The target was a cupin domain protein from Brevibacillus.

Target sequence: MKRFSFALTYGKNVTHYDSLHLIMSRIGKLPADTYMNCAYLSPQGKIGYHQATLPQLLLVLSGDGWVRTDTSDYVYVQSGDAVYWESGEWHETITESGMVSIILEATDLFRRISMLEYTEEGNSQT

Starting nanobody, numbered sequentially along its chain: EVQLVESGGGVVQPGGSLRLSCVASRIDISKNAFAWYRQTPGNQRDWLATIGREGFTIYADSVKGRFTVSRDNAKNTVYLQMNSLRPEDTALYYCRDLKTNYWGQGTLVTVSS

This is the structural model for those sequences.
């Protein structure tokens, strides 16, 4: 499992076509044969534990929740976070307060991602 | 900026109990999820427990049944109750605000035989 960000803080200010107050965050250039679905998780909802049949990218658009694999503990995800699973990874997504996400599935998906990958961060106090 | 201050660490005998506190400032914690971690020298931080905005809790298998995470939004504080402490629980304990990704400075727990 890998994690990425498309949050506002990594976006670029764009003024083309007289655009105002527009920040664009690049996500990727998807393959032609990509499955794309929107997942609406109500409070206490889950995407049940299952094996990815294709490389999968979860884009959290609103709300928050937790993801896990067969080899990882629960990881917190919120709006602006993306999660990538390899084909064959077991994973589950849960939410307490609700979450809306886009789910992408395609072969050759990983190399198409343009988002900044999360690294393990140390102390974040200023 | 957000500040998180952990306290309640100390030296305790095996089988003992401690309650850790994480006091937040410059935010209202009622909108944020929090987690507890611990770290031994030379190792990555290990996740222990998470508490959601409305009180949902998740525990790592290593601490399930021994540790309890809780929150008091009126006091702007997150707690970790640690029971049945073992020498392997000796570590520096951190709280983390999952929304802002800020960490506390840590509080040291030593469980000595």
């Amino acid at each position: 499992m890998k994690r990425f960000s498309f949050a506002l803080t990594y976006g670029k200010n764009v003024t083309h076509y007289d655009s105002l107050h527009l920040i664009m965050s690049r996500i990727g250039k998807l393959p032609a044969d990509t499955y794309m679905n929107c997942a609406y998780l109500s409070p206490q909802g889950k995407i049940g534990y299952h094996q990815a049949t294709l490389p999968q990218l979860l884009l959290v658009l609103s709300g928050d929740g937790w993801v896990r694999t067969d080899t990882s503990d629960y990881v917190y995800v919120q709006s602006g976070d993306a999660v990538y699973w390899e084909s064959g990874e077991w994973h589950e997504t849960i939410t307490e307060s609700g979450m809306v996400s886009i789910i992408l599935e395609a072969t050759d998906l990983f190399r198409r991602i343009s988002m900044l990958e999360y690294t393990e961060e140390g102390n974040s106090q200023t | 900026e957000v500040q998180l201050v952990e306290s309640g660490g100390g030296v305790v005998q095996p089988g003992g109990s401690l309650r850790l506190s994480c006091v937040a400032s410059r935010i209202d914690i009622s909108k944020n999820a929090f987690a507890w971690y611990r770290q031994t020298p030379g190792n990555q931080r290990d996740w222990l427990a998470t508490i959601g905005r409305e009180g949902f809790t998740i525990y790592a298998d290593s601490v399930k049944g021994r540790f309890t995470v809780s929150r008091d939004n009126a006091k702007n504080t997150v707690y970790l109750q640690m029971n049945s402490l073992r020498p392997e629980d000796t570590a520096l304990y951190y709280c983390r605000d999952l929304k802002t990704n800020y960490w506390g400075q840590g509080t040291l727990v030593t469980v000595s035989s």

All structures and binding outcomes described here were predicted by computation rather than measured.

### Variant 1

T50I+I58V+L98W was predicted to bind far worse than the starting design, the first baseline. Binder T50 and I58 had both rested against target W66, while binder L98 lay against target Y76. The variant could not be placed reliably. Reshaping three side chains on this aromatic surface may have spoiled the fit.

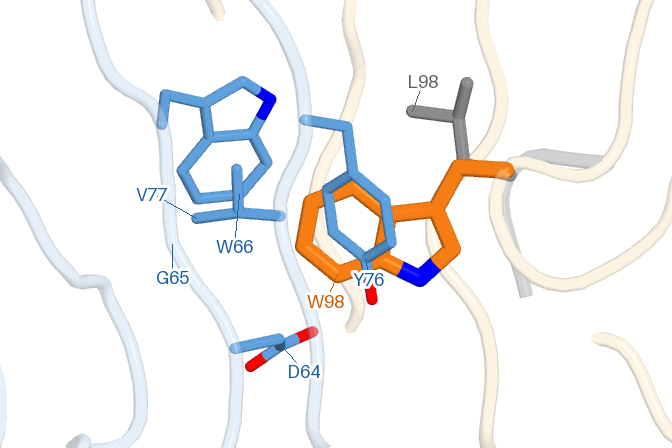
L98W overlaid on the baseline pose near target W66 and Y76, with the old side chain gray, the new one orange and target residues blue. Each close-up shows one of several predicted models, with close polar atoms joined by dashes; a bond that most other predictions lack is treated as absent in the text.

### Variant 2

R53G+E54H+N101S was far inferior by the score. In the binder's CDR2 loop, R53 had formed a salt bridge with target D64, and both R53 and E54 had made backbone hydrogen bonds to target E96. Binder N101 had no steady contact. No dependable pose emerged, perhaps because glycine removed a charge and loosened the loop.

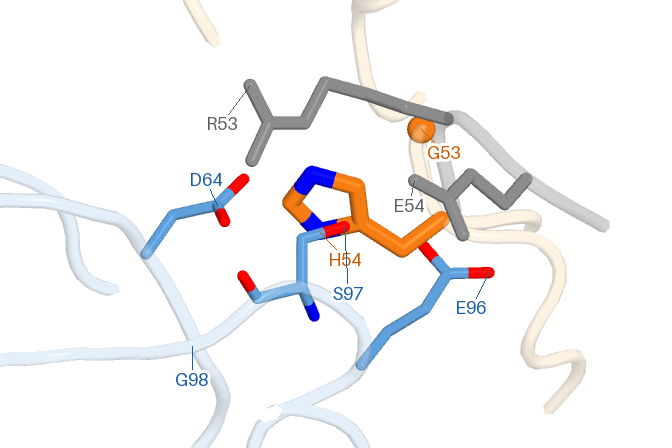
R53G+E54H overlaid on the baseline pose beside target D64, E96 and S97.

### Variant 3

L98I+Y102W was predicted to be highly damaging. Binder L98 had packed against target Y76, whereas binder Y102 only grazed target T126. Isoleucine branches nearer the backbone than leucine and may have fitted poorly, but the uncertain pose left either swap a possible cause.

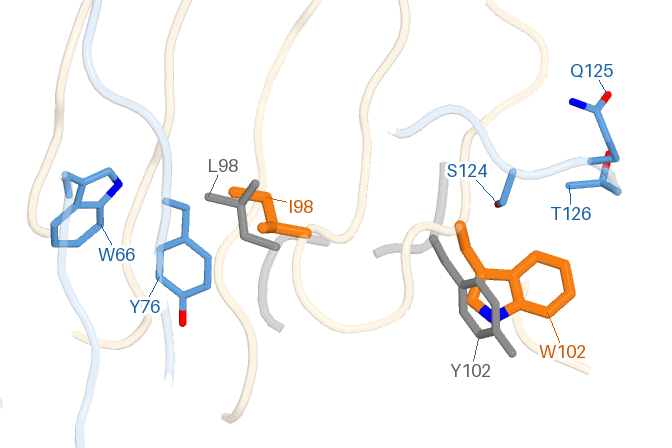
L98I+Y102W with target W66, Y76 and T126.

### Variant 4

Predicted binding was much worse for T50Y+E54N+Y102L, which had no reliable pose. Tyrosine may have been too bulky for the space that binder T50 filled against target W66, although the other swaps could also have contributed.

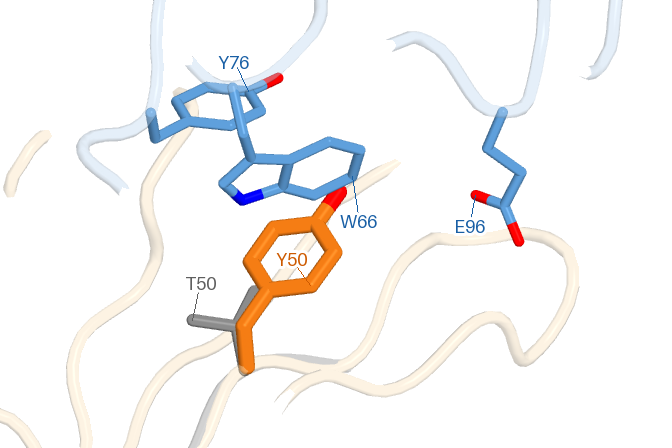
T50Y superimposed on the baseline pose near target W66, Y76 and E96.

### Variant 5

G52E+I58M+Y102R was greatly inferior by the score. Binder G52 had lightly brushed target W66 and E96, and binder I58 had contacted target W66 and Y74. The new arrangement was uncertain, but glutamate plausibly needed room that glycine had not.

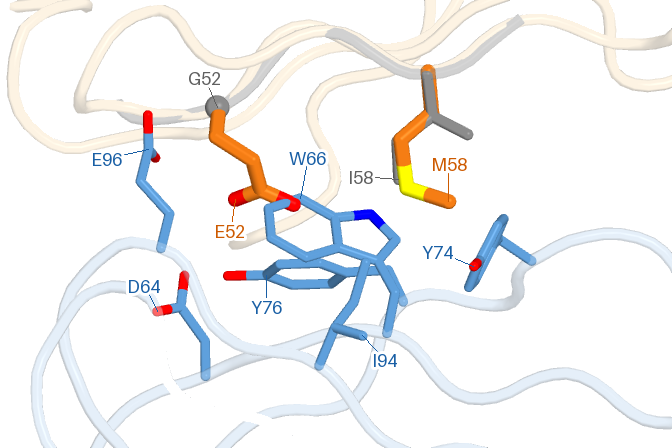
G52E+I58M overlaid on the baseline pose among target W66, Y74 and E96.

### Variant 6

I58S+L98W was predicted to bind far worse and yielded no trustworthy complex. Serine offered little of the hydrophobic surface that binder I58 had presented to target W66 and Y74, while tryptophan may have crowded target Y76. These effects could not be separated.

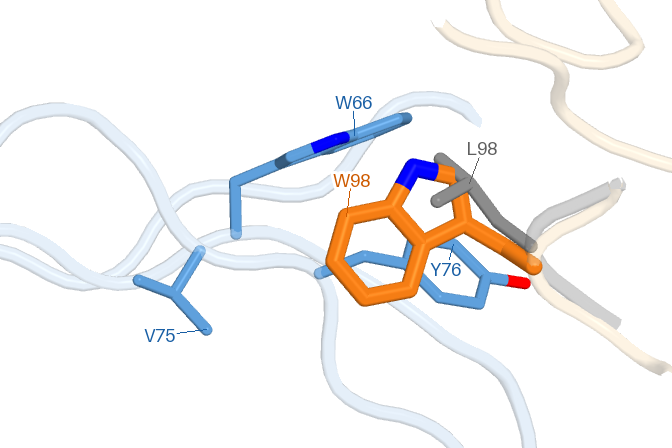
L98W superimposed on the baseline pose beside target W66, V75 and Y76.

### Variant 7

L98E was predicted to bind better and became the baseline. In the binder's CDR3 loop, L98 had packed against target Y76 and made a backbone hydrogen bond to target Q78. Glutamate kept the packing, lost that bond and formed a hydrogen bond to target W66, whose indole NH is a suitable partner for a carboxylate. The pose also shifted, and binder framework residue W47 met target Y74, so the benefit may have come partly from repositioning.

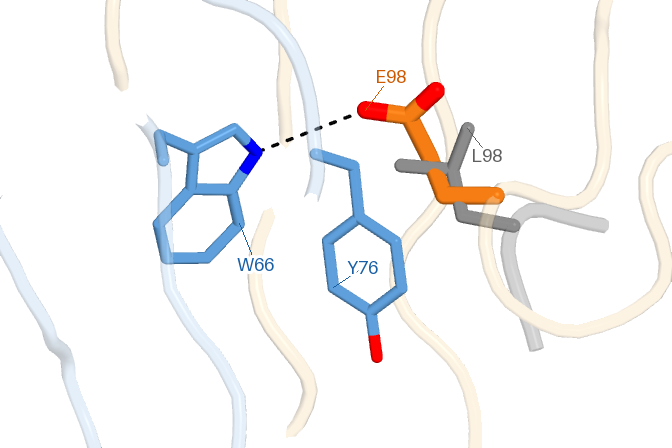
L98E with target W66 and Y76.

### Variant 8

R53P+E54G+F56L was far inferior to the new baseline by the score. All three binder positions had made backbone hydrogen bonds to target E96, and the first two had also bonded to target S97. Proline restricts the backbone and lacks an amide hydrogen, while glycine adds flexibility, so a disturbed loop could explain why no reliable pose was found.

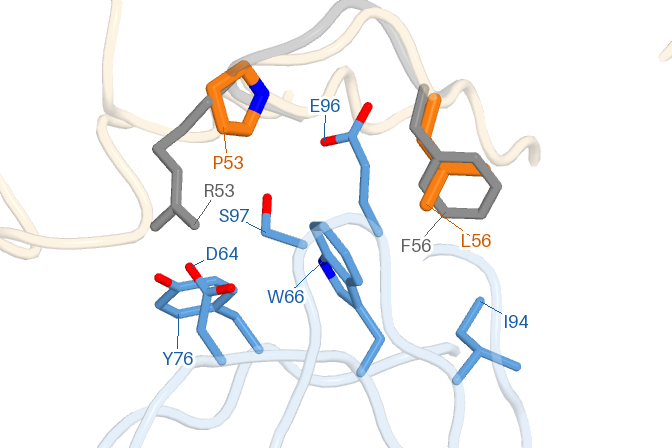
R53P+F56L with target D64, W66, I94, E96 and S97.

### Variant 9

G52Y+I58T+E98F was predicted to be severely damaging, and its placement was unresolved. Phenylalanine could not reproduce the hydrogen bond from binder E98 to target W66. Added bulk at binder position 52 and reduced hydrophobic surface at 58 were also plausible causes.

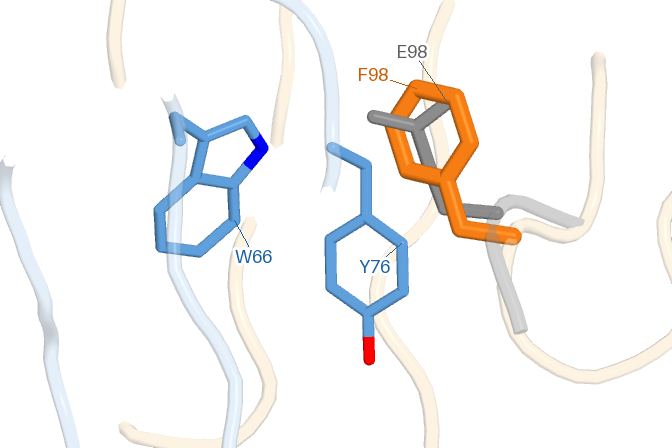
E98F overlaid on the baseline pose near target W66 and Y76.

### Variant 10

With G52E+E54F, predicted binding was far worse. Binder E54 had hydrogen-bonded to target S97 but sat near the like charge of target E96. The swaps removed that acid and introduced another at a position that may have had no room for a side chain. No credible pose was available to check this.

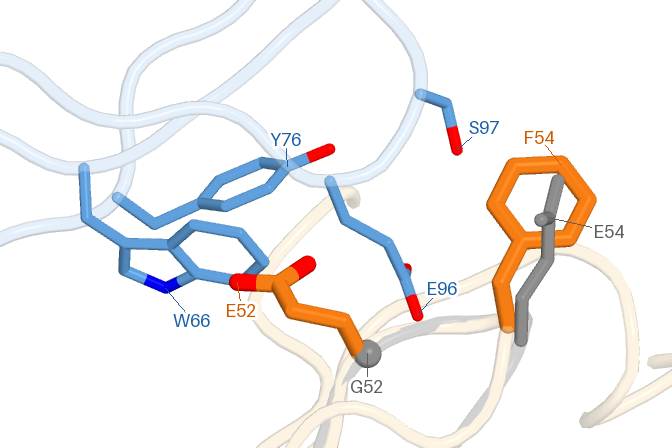
G52E+E54F superimposed on the baseline pose beside target W66, E96 and S97.

### Variant 11

I58K was inferior by the score. Binder I58 had touched target W66 and Y74, whereas lysine lay against target Y74 and I94. The hydrogen bond from binder E98 to target W66 also disappeared. A flexible, charged side chain apparently covered this hydrophobic patch less well.

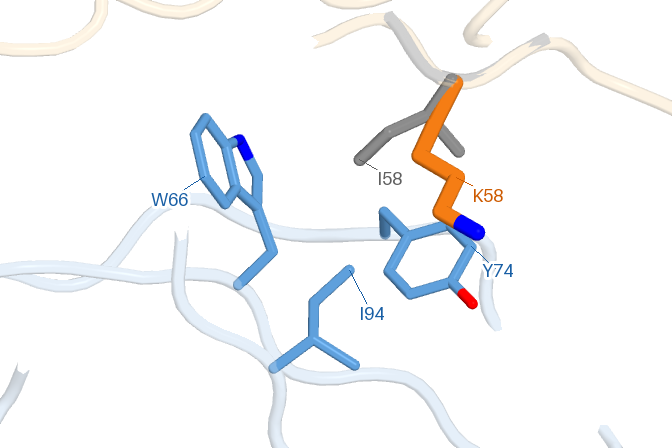
I58K with target W66, Y74 and I94.

### Variant 12

G52A+R53P+E54R was predicted to bind much worse, with no well-defined complex. This stretch of the binder had engaged target D64, E96 and S97. Proline may have distorted its backbone, as suggested for variant 8, although R53P was never tested alone.

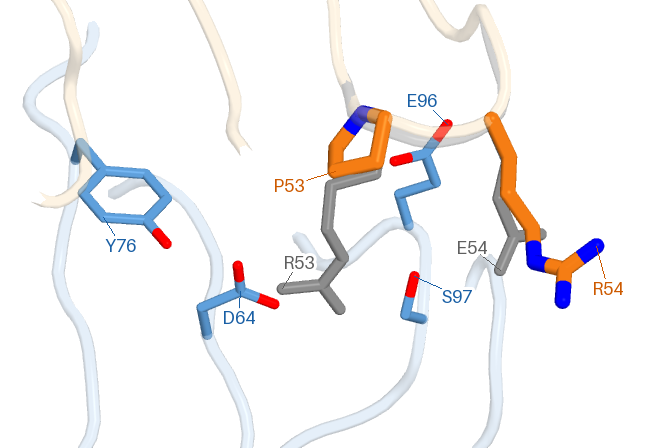
R53P+E54R overlaid on the baseline pose near target D64, E96 and S97.

### Variant 13

F34M+I58L was predicted to be advantageous, and both swaps joined L98E in the baseline. Binder L58 retained isoleucine's contacts with target W66 and Y74 and also reached target I94. Binder position 34 had no steady target contact before or after. Fuller hydrophobic packing was a plausible explanation, though neither swap was isolated. Binder E98 lost its hydrogen bond to target W66, suggesting that this bond was dispensable.

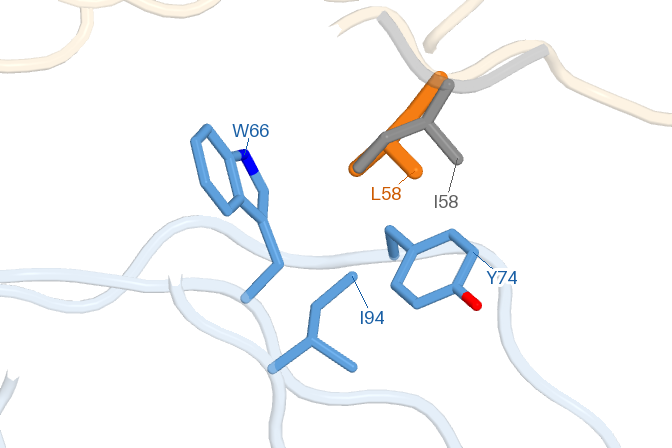
I58L with target W66, Y74 and I94.

### Variant 14

E54L+F56L+T100N was superior by the score and was carried forward as the baseline. Binder L54 packed against target E96 and S97, giving up glutamate's hydrogen bond to the latter. Binder L56 kept contact with target W66 and E96 but not I94. Both positions preserved their backbone bonds to target E96, binder A33 gained contact with target W66, and binder position 100 still had no steady partner.

Removing an acid beside target E96 may have helped, but the swaps could not be credited individually. F56L had also appeared in variant 8, showing that a poor combination need not rule out each member.

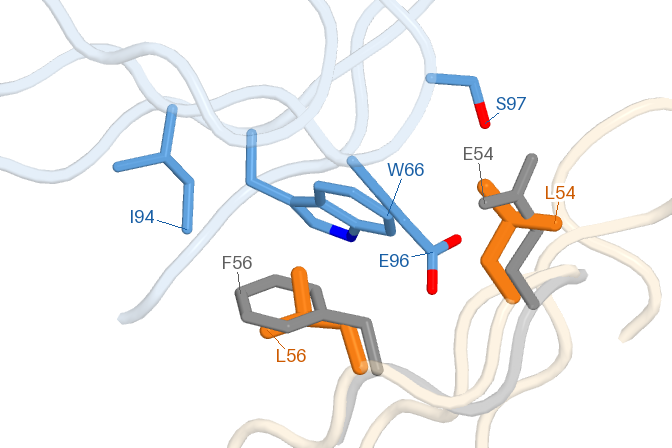
E54L+F56L with target W66, I94, E96 and S97.

### Variant 15

K99R was predicted to be tolerated, with essentially no change, and the baseline kept lysine. Either binder residue made a backbone hydrogen bond to target Q78, an interaction that probably depended little on which basic side chain was present.

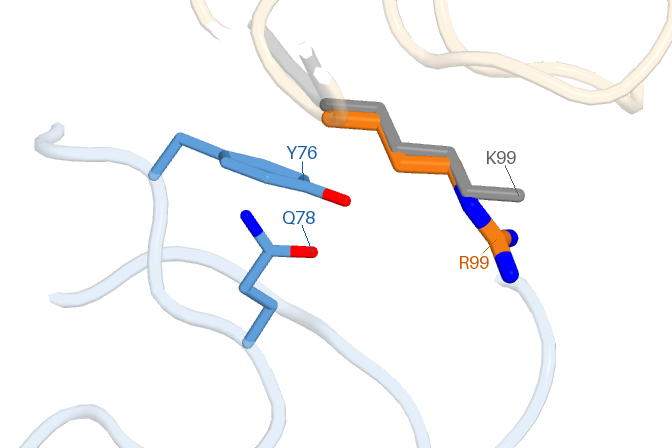
K99R with target Y76 and Q78.

### Variant 16

G52K was predicted to bind far worse. Binder G52 had only skimmed target W66 and E96, yet this swap alone left no reliable pose. Every variant replacing this glycine had fared badly, whether with an acidic, basic, aromatic or small residue. Although the others carried additional swaps, the pattern suggested limited space or a backbone shape that required glycine.

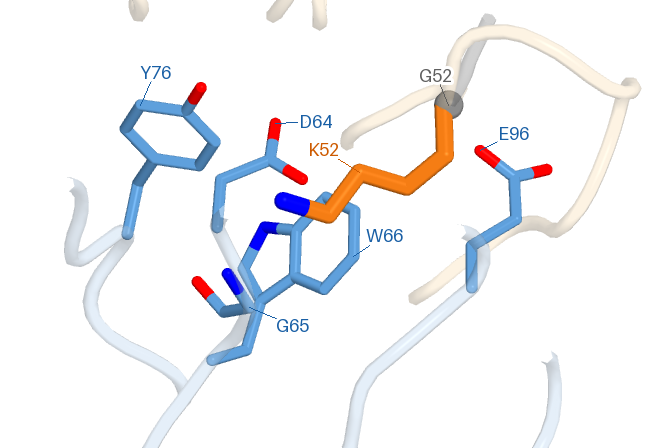
G52K overlaid on the baseline pose among target D64, W66, Y76 and E96.

### The final design and the target's preferences

The best design was variant 14, which carried F34M+E54L+F56L+I58L+L98E+T100N. It had a confidently modelled interface and was predicted to bind far better than the starting nanobody.

Final sequence: EVQLVESGGGVVQPGGSLRLSCVASRIDISKNAMAWYRQTPGNQRDWLATIGRLGLTLYADSVKGRFTVSRDNAKNTVYLQMNSLRPEDTALYYCRDEKNNYWGQGTLVTVSS

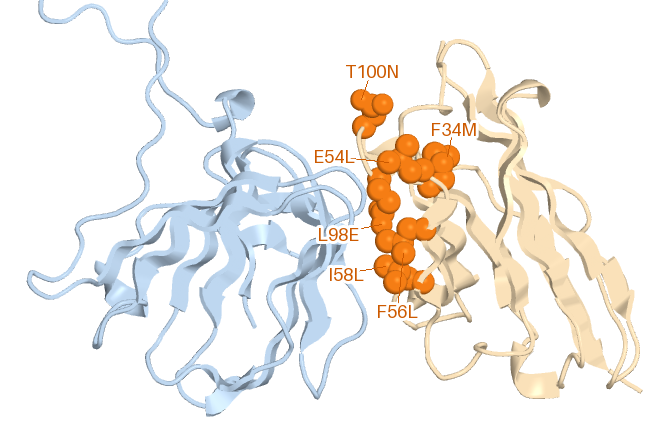
The final complex, with the target pale blue, the binder pale orange and side chains that differ from the start as orange spheres.

The predictions favored a binder that covered the hydrophobic surface of target W66, Y74, Y76 and I94. Binder A33, T50, L56 and L58 gathered around target W66, pointing to small or medium, largely nonpolar side chains there, while binder W47 lay against target D73 and Y74. At binder position 98, beside target Y76, glutamate was preferred to leucine.

Backbone hydrogen bonds supplied the other anchors, joining binder residues 53 to 56 to target E96, and binder residue 99, as lysine or arginine, to target Q78. The favored CDR2 loop kept G52, R53 and G55 and carried an uncharged leucine at 54. In the final model, binder R53 bonded to target S97 and no longer bridged to target D64.

The predictions argued most directly against lysine at binder positions 52 and 58. Less certainly, because the evidence came from combined swaps, they disfavored other replacements of binder G52, proline or glycine at 53, small polar residues at 58, and aromatic bulk at 50 or 98.